# Antibody mutations at the surface of a MEKHLA domain

The target was a MEKHLA domain-containing protein from the Terrabacteria group.

Target sequence: MIIKLYLLDKIKPKITEISFMIPPVPDTNNQFYLGHINLLRQSYERLIGKTFGPKDLTGLSLAQAIYKAPYVVVSHSTEPDPVFNYANLTAQKLFEFPWAEFCQLPSRQSAEVPNQMERQQLLDTVTRKGFIENYQGIRIAKSGRRFWIKNVTVWNLYDTDGIYQGQGAIYSHWETIG

Starting antibody Fv, with each chain numbered sequentially (H: heavy, L: light; target residues unprefixed): VH: QVQLVQSGAEVKKPGSSVKVSCKASGGSISVEPVSWVRQAPGQGLEWMGWIFHKLRLTNYAQKFQGRVIITADESSNTAYMELNSLKSEDTAVYYCAKPDEELLVELRGKFGGIFSIWGQGTMVTVSS VL: DIVLTQTPLSLPVSLGDQASISCRSSQSLLNSDGDTYLHWYLQKPGQSPKLLIYKVSNRFSGVPDRFSGSGSGTDFTLKISRVEAEDLGVYFCSQVDKKNRVTFGAGTKLELK

Structure prediction before any mutation:
Amino acid sequence: MIIKLYLLDKIKPKITEISFMIPPVPDTNNQFYLGHINLLRQSYERLIGKTFGPKDLTGLSLAQAIYKAPYVVVSHSTEPDPVFNYANLTAQKLFEFPWAEFCQLPSRQSAEVPNQMERQQLLDTVTRKGFIENYQGIRIAKSGRRFWIKNVTVWNLYDTDGIYQGQGAIYSHWETIG
Amino acid sequence: QVQLVQSGAEVKKPGSSVKVSCKASGGSISVEPVSWVRQAPGQGLEWMGWIFHKLRLTNYAQKFQGRVIITADESSNTAYMELNSLKSEDTAVYYCAKPDEELLVELRGKFGGIFSIWGQGTMVTVSS
Amino acid sequence: DIVLTQTPLSLPVSLGDQASISCRSSQSLLNSDGDTYLHWYLQKPGQSPKLLIYKVSNRFSGVPDRFSGSGSGTDFTLKISRVEAEDLGVYFCSQVDKKNRVTFGAGTKLELK
């Protein structure tokens, strides 16, 4: 029985019917993904010992502030070829992917081909060690525009049962190449 | 290589408590879960719980909830298991165990439940 | 809690025999990530357990290729193609559930006839 395939077929015909498979843009209706923002903050603080995002904000105010922050916040899922599952507004502008496209993008495709192996080694290292700070690398926007990201923090995400949920990244420095 | 060395055997009276230590060398005990598993004489393996110290998370098997306390001390690189209100059926060898680094990558977050590195075991005897 | 039922509980063999040990779970062990976290251990007399097979069929480092694991869903098998004296002991299956909790099977004692 392929019930999952039947449900996907029924959802696919229209954009609005497919939206159950594509997460909606962060807004007040989904609390700017507060549950995911709590996952990012709790994992960051536990692993690194520093505050993630504005120190005096919690709840919806925090989630909204992160989405609209002038710095990049992204995260990806747990598959062997991980797909982005969060990108704040600054990330969407920097990488030239709107939310719906960003959330279907394998994270390896945001890096240059020669740097994809280096990125994979980074992700494997962070999985083993928990986090890394002061990372830098070259990333690629949708148009092919290249830019350096600098002073990047990457950390593992764990839920309250200690199960790995993916990795997050935060940075406020980048430079266009060229 | 990571090694786990446990404290020595103990003889306890019913109603008392025991605290077994598990010291790691060659790696940290705080960045991955450390589990405790016991084995009564002639019996099978019984998972008691784990601590993921860096995340300040613990998880206990239902059978031991309320009697077991698992802790860790990062400065001494040592995990501890304390079992309270001892009964004669708590007579067992107690092991600490954890995954190695290679398995952490392979398992992607299920590392609390696989044991490639084991301590030598600590016999705890509960008798009147 | 997920229950793992091992059969047989005792498996007498002669050296050189093929051996087969079953582990059956009370519910499917297939996770949403597509993996199955079922593992096999050997405990030789007087020793701590040793990991043999992880995620159903992957041999751990240093484990001879005469050991193989298979299965899916609720039914799993450990096979030894040619039993050697060093293989004698008790074999345990284990699983890790969605809440990162562990259970073990009761064990199968592999012993000489």

All structures and binding changes were predictions from a model's assessment of each interface, not measurements.

## The heavy-chain loops and the target helices

The first design changed L to M at position H:55, in CDR-H2, and V to L at position H:105, in CDR-H3. The leucine had contacted R46, L47 and Y158, and the valine R128. The pair was computed to be favorable and became the best design so far. H:M55 added S43 and retained a backbone hydrogen bond to R46, while H:L105 added D124 and T127. Both longer side chains probably covered more helical surface.

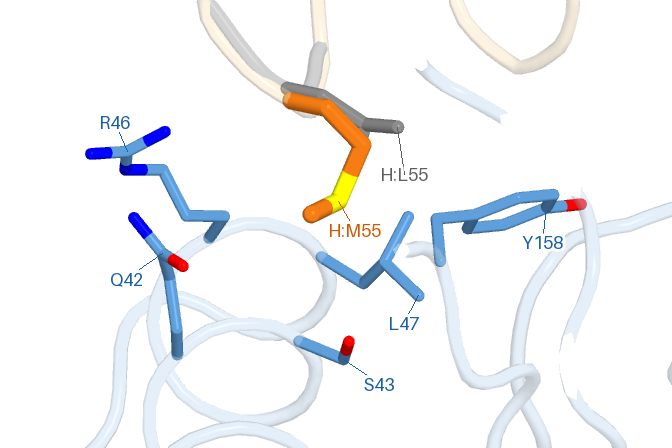
L to M at position H:55 near S43, R46, L47 and Y158, with the old side chain gray, the new orange and the target blue. Here and below, any dashes link polar atoms that lie close in one sampled model; a bond that most other predictions lack is treated as absent in the text.

Next came M to P at position H:55 and K to M at position L:98, where lysine had grazed D161 and I163. This design was computed to be strongly unfavorable. H:P55 lost S43 and R46, including the hydrogen bond, whereas contacts at L:98 were unchanged. Proline's short, rigid ring was the likelier cause.

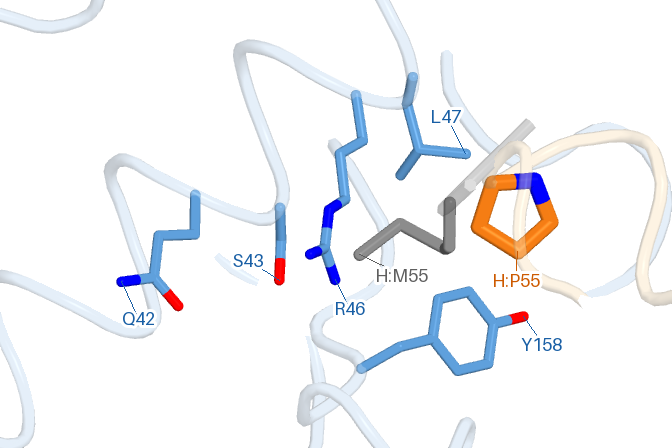
M to P at position H:55 near S43, R46, L47 and Y158.

The third design combined F to Y at position H:52, R to L at position H:56 and L to R at position H:104. The old residues had lain against Y158 and G162, against R46, and lightly against T127, respectively. The computed effect was very unfavorable. No reliable binding arrangement emerged, leaving the cause unresolved.

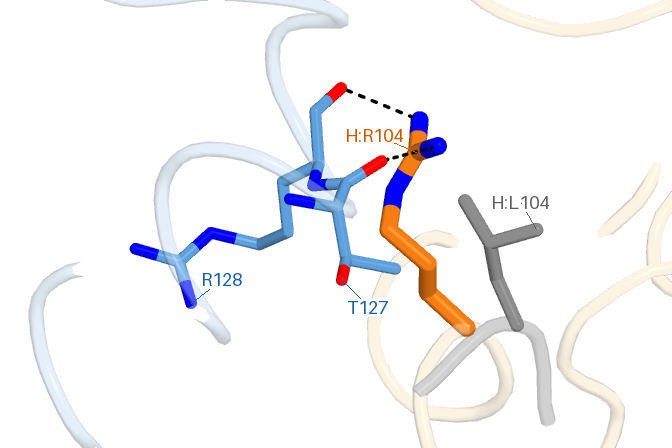
L to R at position H:104 near T127 and R128.

## The loop around D161

F to Y at position H:52 recurred with R to K at position H:108, which had touched Y164, and K to N at position L:99, which had formed a salt bridge with D161. These mutations were computed to be highly unfavorable, and the antibody again could not be placed with confidence. The shared tyrosine suggested, without proving, that a hydroxyl fitted poorly near Y158.

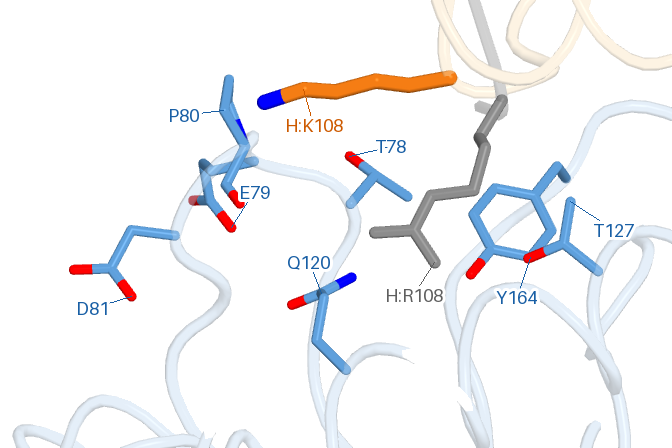
R to K at position H:108, overlaid on the earlier design's pose, near T78, P80 and Y164.

The fifth design made three mutations: L to N at position H:105, K to R at position L:99 and N to L at position L:100. The last of these residues had touched I163 and hydrogen-bonded to the D161 backbone. The outcome was computed to be unfavorable. H:N105 kept only D124, L:R99 lost the salt bridge, and L:L100 touched G162 and I163 without a hydrogen bond. Reduced nonpolar coverage of the helix plausibly contributed.

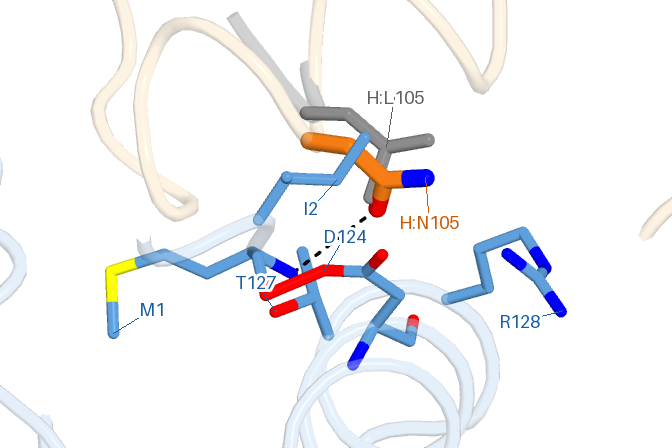
L to N at position H:105 near D124, T127 and R128.

D to S at position L:35, which lacked persistent contacts, was then paired with K to S at position L:98, on the fringe of D161 and I163. Predicted binding was essentially unchanged, and neither mutation was kept. Both serines remained peripheral. The salt bridge from L:K99 gave way to simple packing, suggesting that it was dispensable.

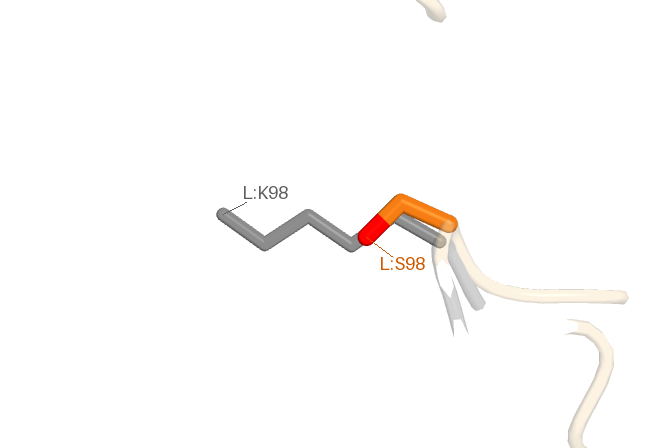
K to S at position L:98, with no target residue near enough to draw.

## CDR-H1 and its neighboring loops

The seventh design changed V to P at position H:31, beside K129, restored leucine with M to L at position H:55, and repeated R to K at position H:108, beside Y164. Together they were computed to be strongly unfavorable. H:P31 only brushed R128, H:L55 lost S43 and the R46 hydrogen bond, and H:K108 made glancing contacts. Since leucine had formed that bond in the starting antibody, its loss probably depended on the combination.

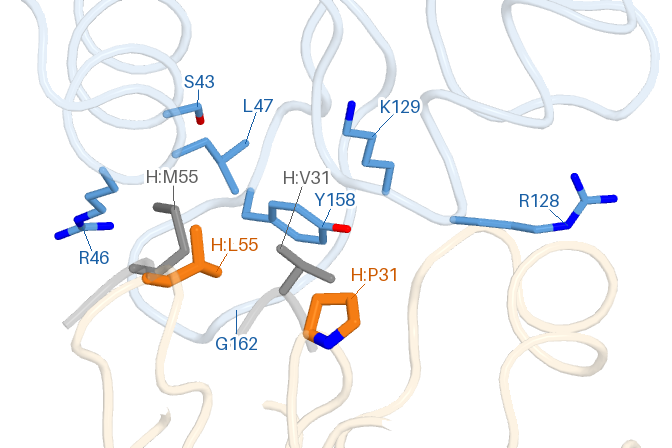
M to L at position H:55 and V to P at position H:31 near R46, L47, R128, K129 and Y158.

Three residues without lasting target contacts were mutated next: P to K at position H:33, F to N at position H:111 and G to F at position H:113. Computed to be favorable, this became the best design so far. H:K33 packed against G162 and hydrogen-bonded to its backbone, a natural role for a long hydrogen-bond donor. The other two remained out of contact but may have helped shape CDR-H3.

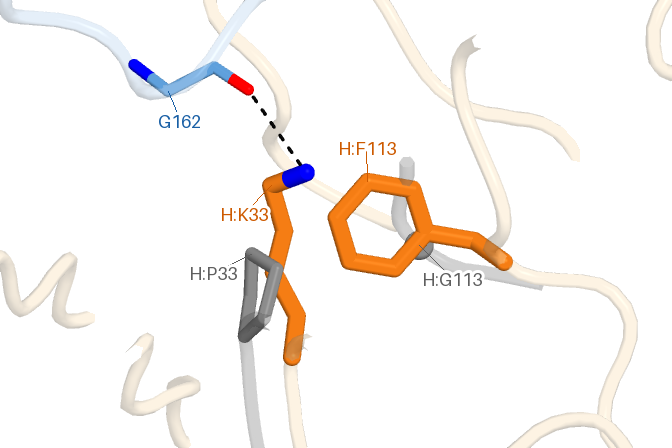
P to K at position H:33 and G to F at position H:113, shown with G162.

The ninth design carried K to L at position H:54 and K to R at position H:110. The first lysine had touched L47, while the second had touched Y164 and hydrogen-bonded to the T78 backbone. The computed result was markedly unfavorable. The antibody shifted, H:L54 added K129, and H:R110 traded both partners for I163. Losing the T78 bond may have loosened CDR-H3.

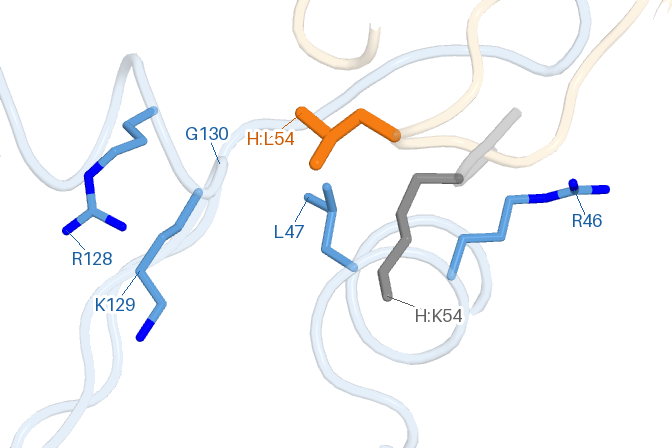
K to L at position H:54 near R46, L47 and K129.

## The light-chain edge and the R46 region

In CDR-L1, S to A at position L:32 and D to E at position L:33 replaced residues with no consistent target contact. The pair was computed to be neutral and was not retained. The longer glutamate just reached T78, apparently too lightly to matter.

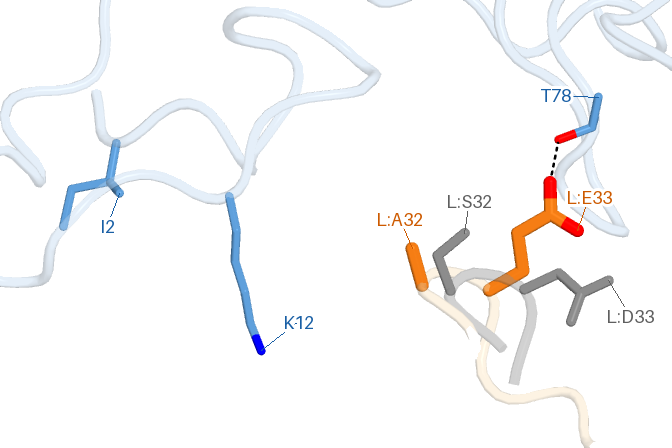
D to E at position L:33 and S to A at position L:32 near I2, K12 and T78.

R to L at position H:56 returned alongside N to R at position L:100. The arginine had packed against the likewise positive R46, and the asparagine had hydrogen-bonded to the backbones of D161 and G162. This design was computed to be very unfavorable. H:L56 still touched R46, but L:R100 contacted only I163, and H:W50 lost D161. Disturbance of that loop may have outweighed any relief of charge repulsion.

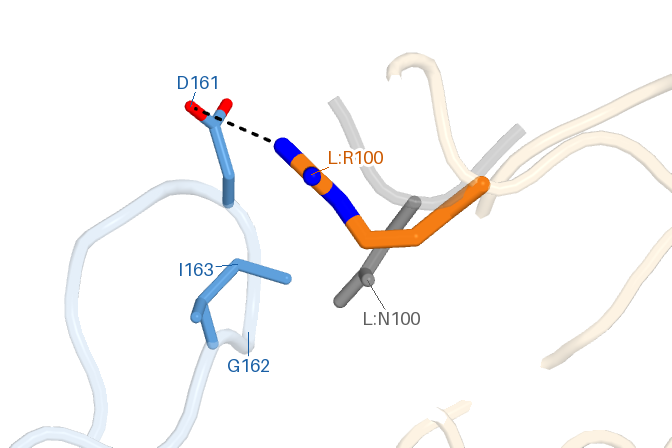
N to R at position L:100 near D161, G162 and I163.

The twelfth design introduced M to Y at position H:55, between S43, R46, L47 and Y158, and R to M at position H:108, then skimming T127 and Y164. A large unfavorable change was computed. H:Y55 hydrogen-bonded to the N156 backbone but lost R46, while H:M108 moved to L123. The rigid aromatic ring probably fitted less well than flexible methionine.

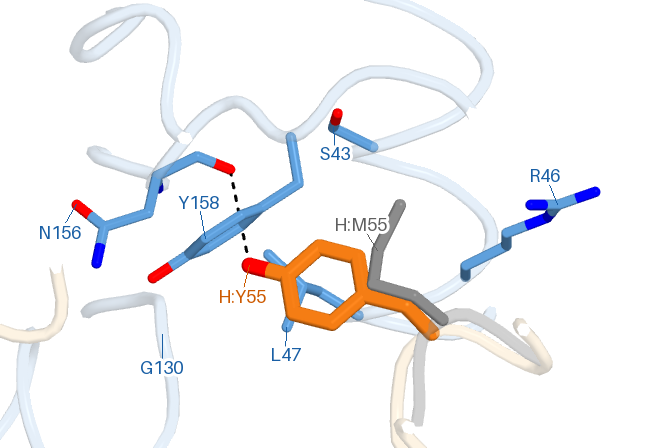
M to Y at position H:55 near R46, L47, N156 and Y158.

## Contacts with K129, Y158 and I163

V to P at position H:31 and K to L at position H:54 were then combined, replacing partners of K129 and L47. Predicted binding hardly moved, and the best design so far stood. H:P31 met R128, while H:L54 covered both L47 and K129. This tolerance suggested that their companion mutations had contributed to the earlier losses.

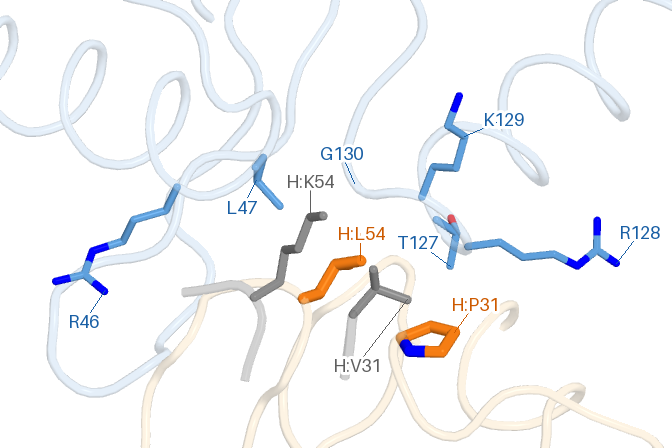
K to L at position H:54 and V to P at position H:31 near L47, R128 and K129.

The fourteenth design joined V to P at position H:31, beside K129, with P to E at position H:99, previously out of contact, and N to P at position L:100, the partner of the D161 and G162 backbones. The combination was computed to be favorable and was carried forward. H:P31 kept K129, H:E99 made no steady contact, and L:P100 packed against D161 and I163. Nearby, H:E32 gained a hydrogen bond to Y158. Altered loop shapes may have compensated for asparagine's lost bonds, though no single mutation could be credited.

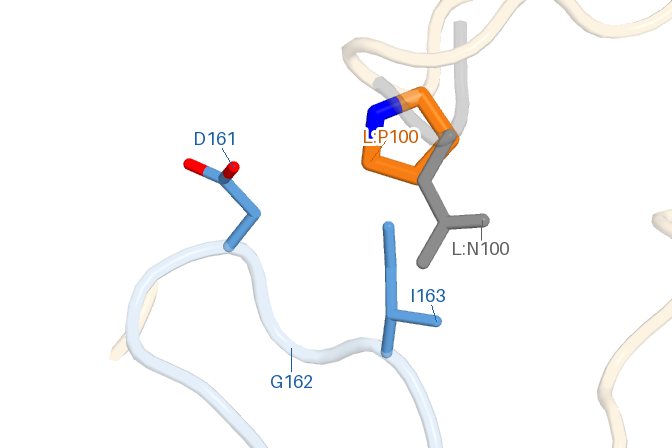
N to P at position L:100 near D161, G162 and I163.

## The loop around P80

R to D at position H:108, now resting on P80, accompanied P to E at position L:100, against D161 and I163. These mutations were computed to be strongly unfavorable. No dependable complex was obtained, although repulsion from the acidic E79 and D161 was a plausible explanation.

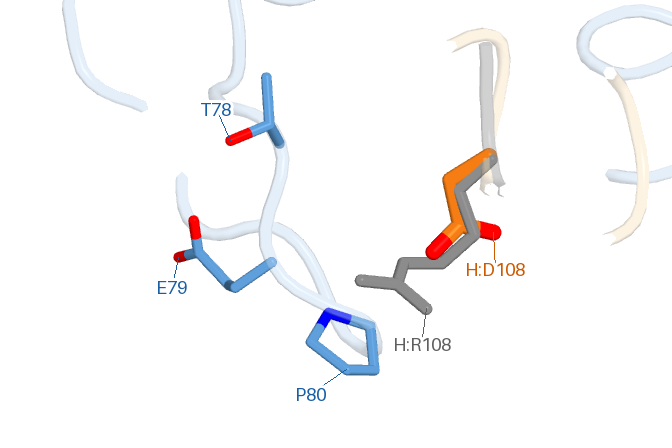
R to D at position H:108, overlaid on the earlier design's pose, near T78, E79 and P80.

Another design changed F to I at position H:52, R to N at position H:56 and R to Y at position H:108, replacing neighbors of Y158, R46 and P80, respectively. The computed outcome was highly unfavorable. The antibody's placement was too uncertain to explain the loss through contacts.

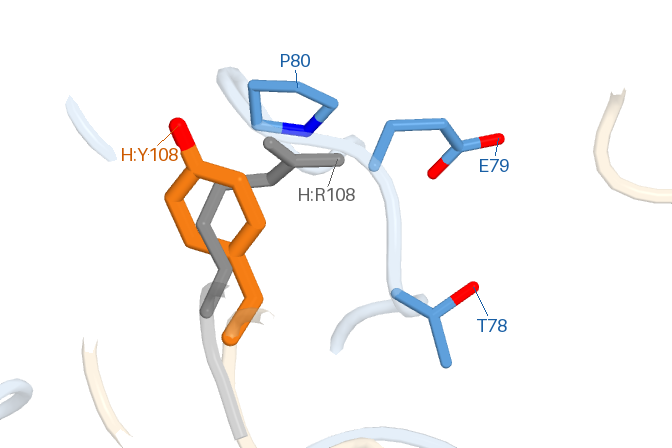
R to Y at position H:108 near T78, E79 and P80.

## The interface as a whole

The fourteenth design, which inherited the mutations of the first and eighth, was the best overall. It was computed to be far more favorable than the start, with a confidently modelled interface.

Its sequence: VH: QVQLVQSGAEVKKPGSSVKVSCKASGGSISPEKVSWVRQAPGQGLEWMGWIFHKMRLTNYAQKFQGRVIITADESSNTAYMELNSLKSEDTAVYYCAKEDEELLLELRGKNGFIFSIWGQGTMVTVSS VL: DIVLTQTPLSLPVSLGDQASISCRSSQSLLNSDGDTYLHWYLQKPGQSPKLLIYKVSNRFSGVPDRFSGSGSGTDFTLKISRVEAEDLGVYFCSQVDKKPRVTFGAGTKLELK

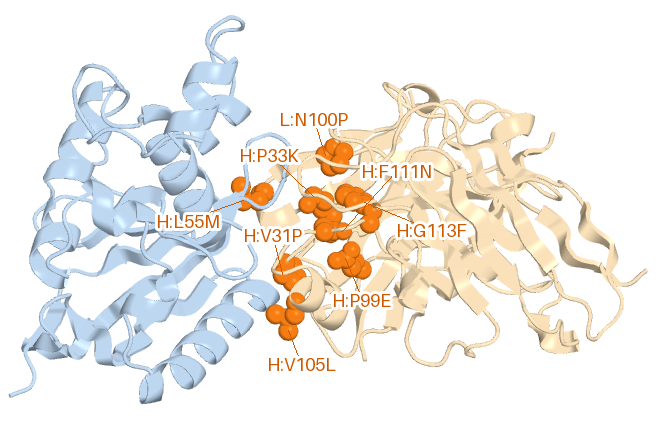
The final complex, with the target pale blue, the antibody pale orange and side chains differing from the start as orange spheres.

The predictions favored nonpolar coverage of two helical patches: flexible methionine at H:55 against S43, R46, L47 and neighboring Y158, and leucine at H:105 across D124, T127 and R128. Around Y158 to I163, they favored phenylalanine at H:52, hydrogen-bonding side chains at H:32 and H:33, and compact proline at L:100. Proline at H:31 suited K129, while CDR-L1 and L:98 appeared permissive.

The predictions argued against proline or tyrosine at H:55, asparagine at H:105 and long charged side chains at L:100. Every design replacing H:F52, H:R56 or H:R108 was also computed to be strongly unfavorable. Because mutations always came in groups, these preferences remained inferences about each position.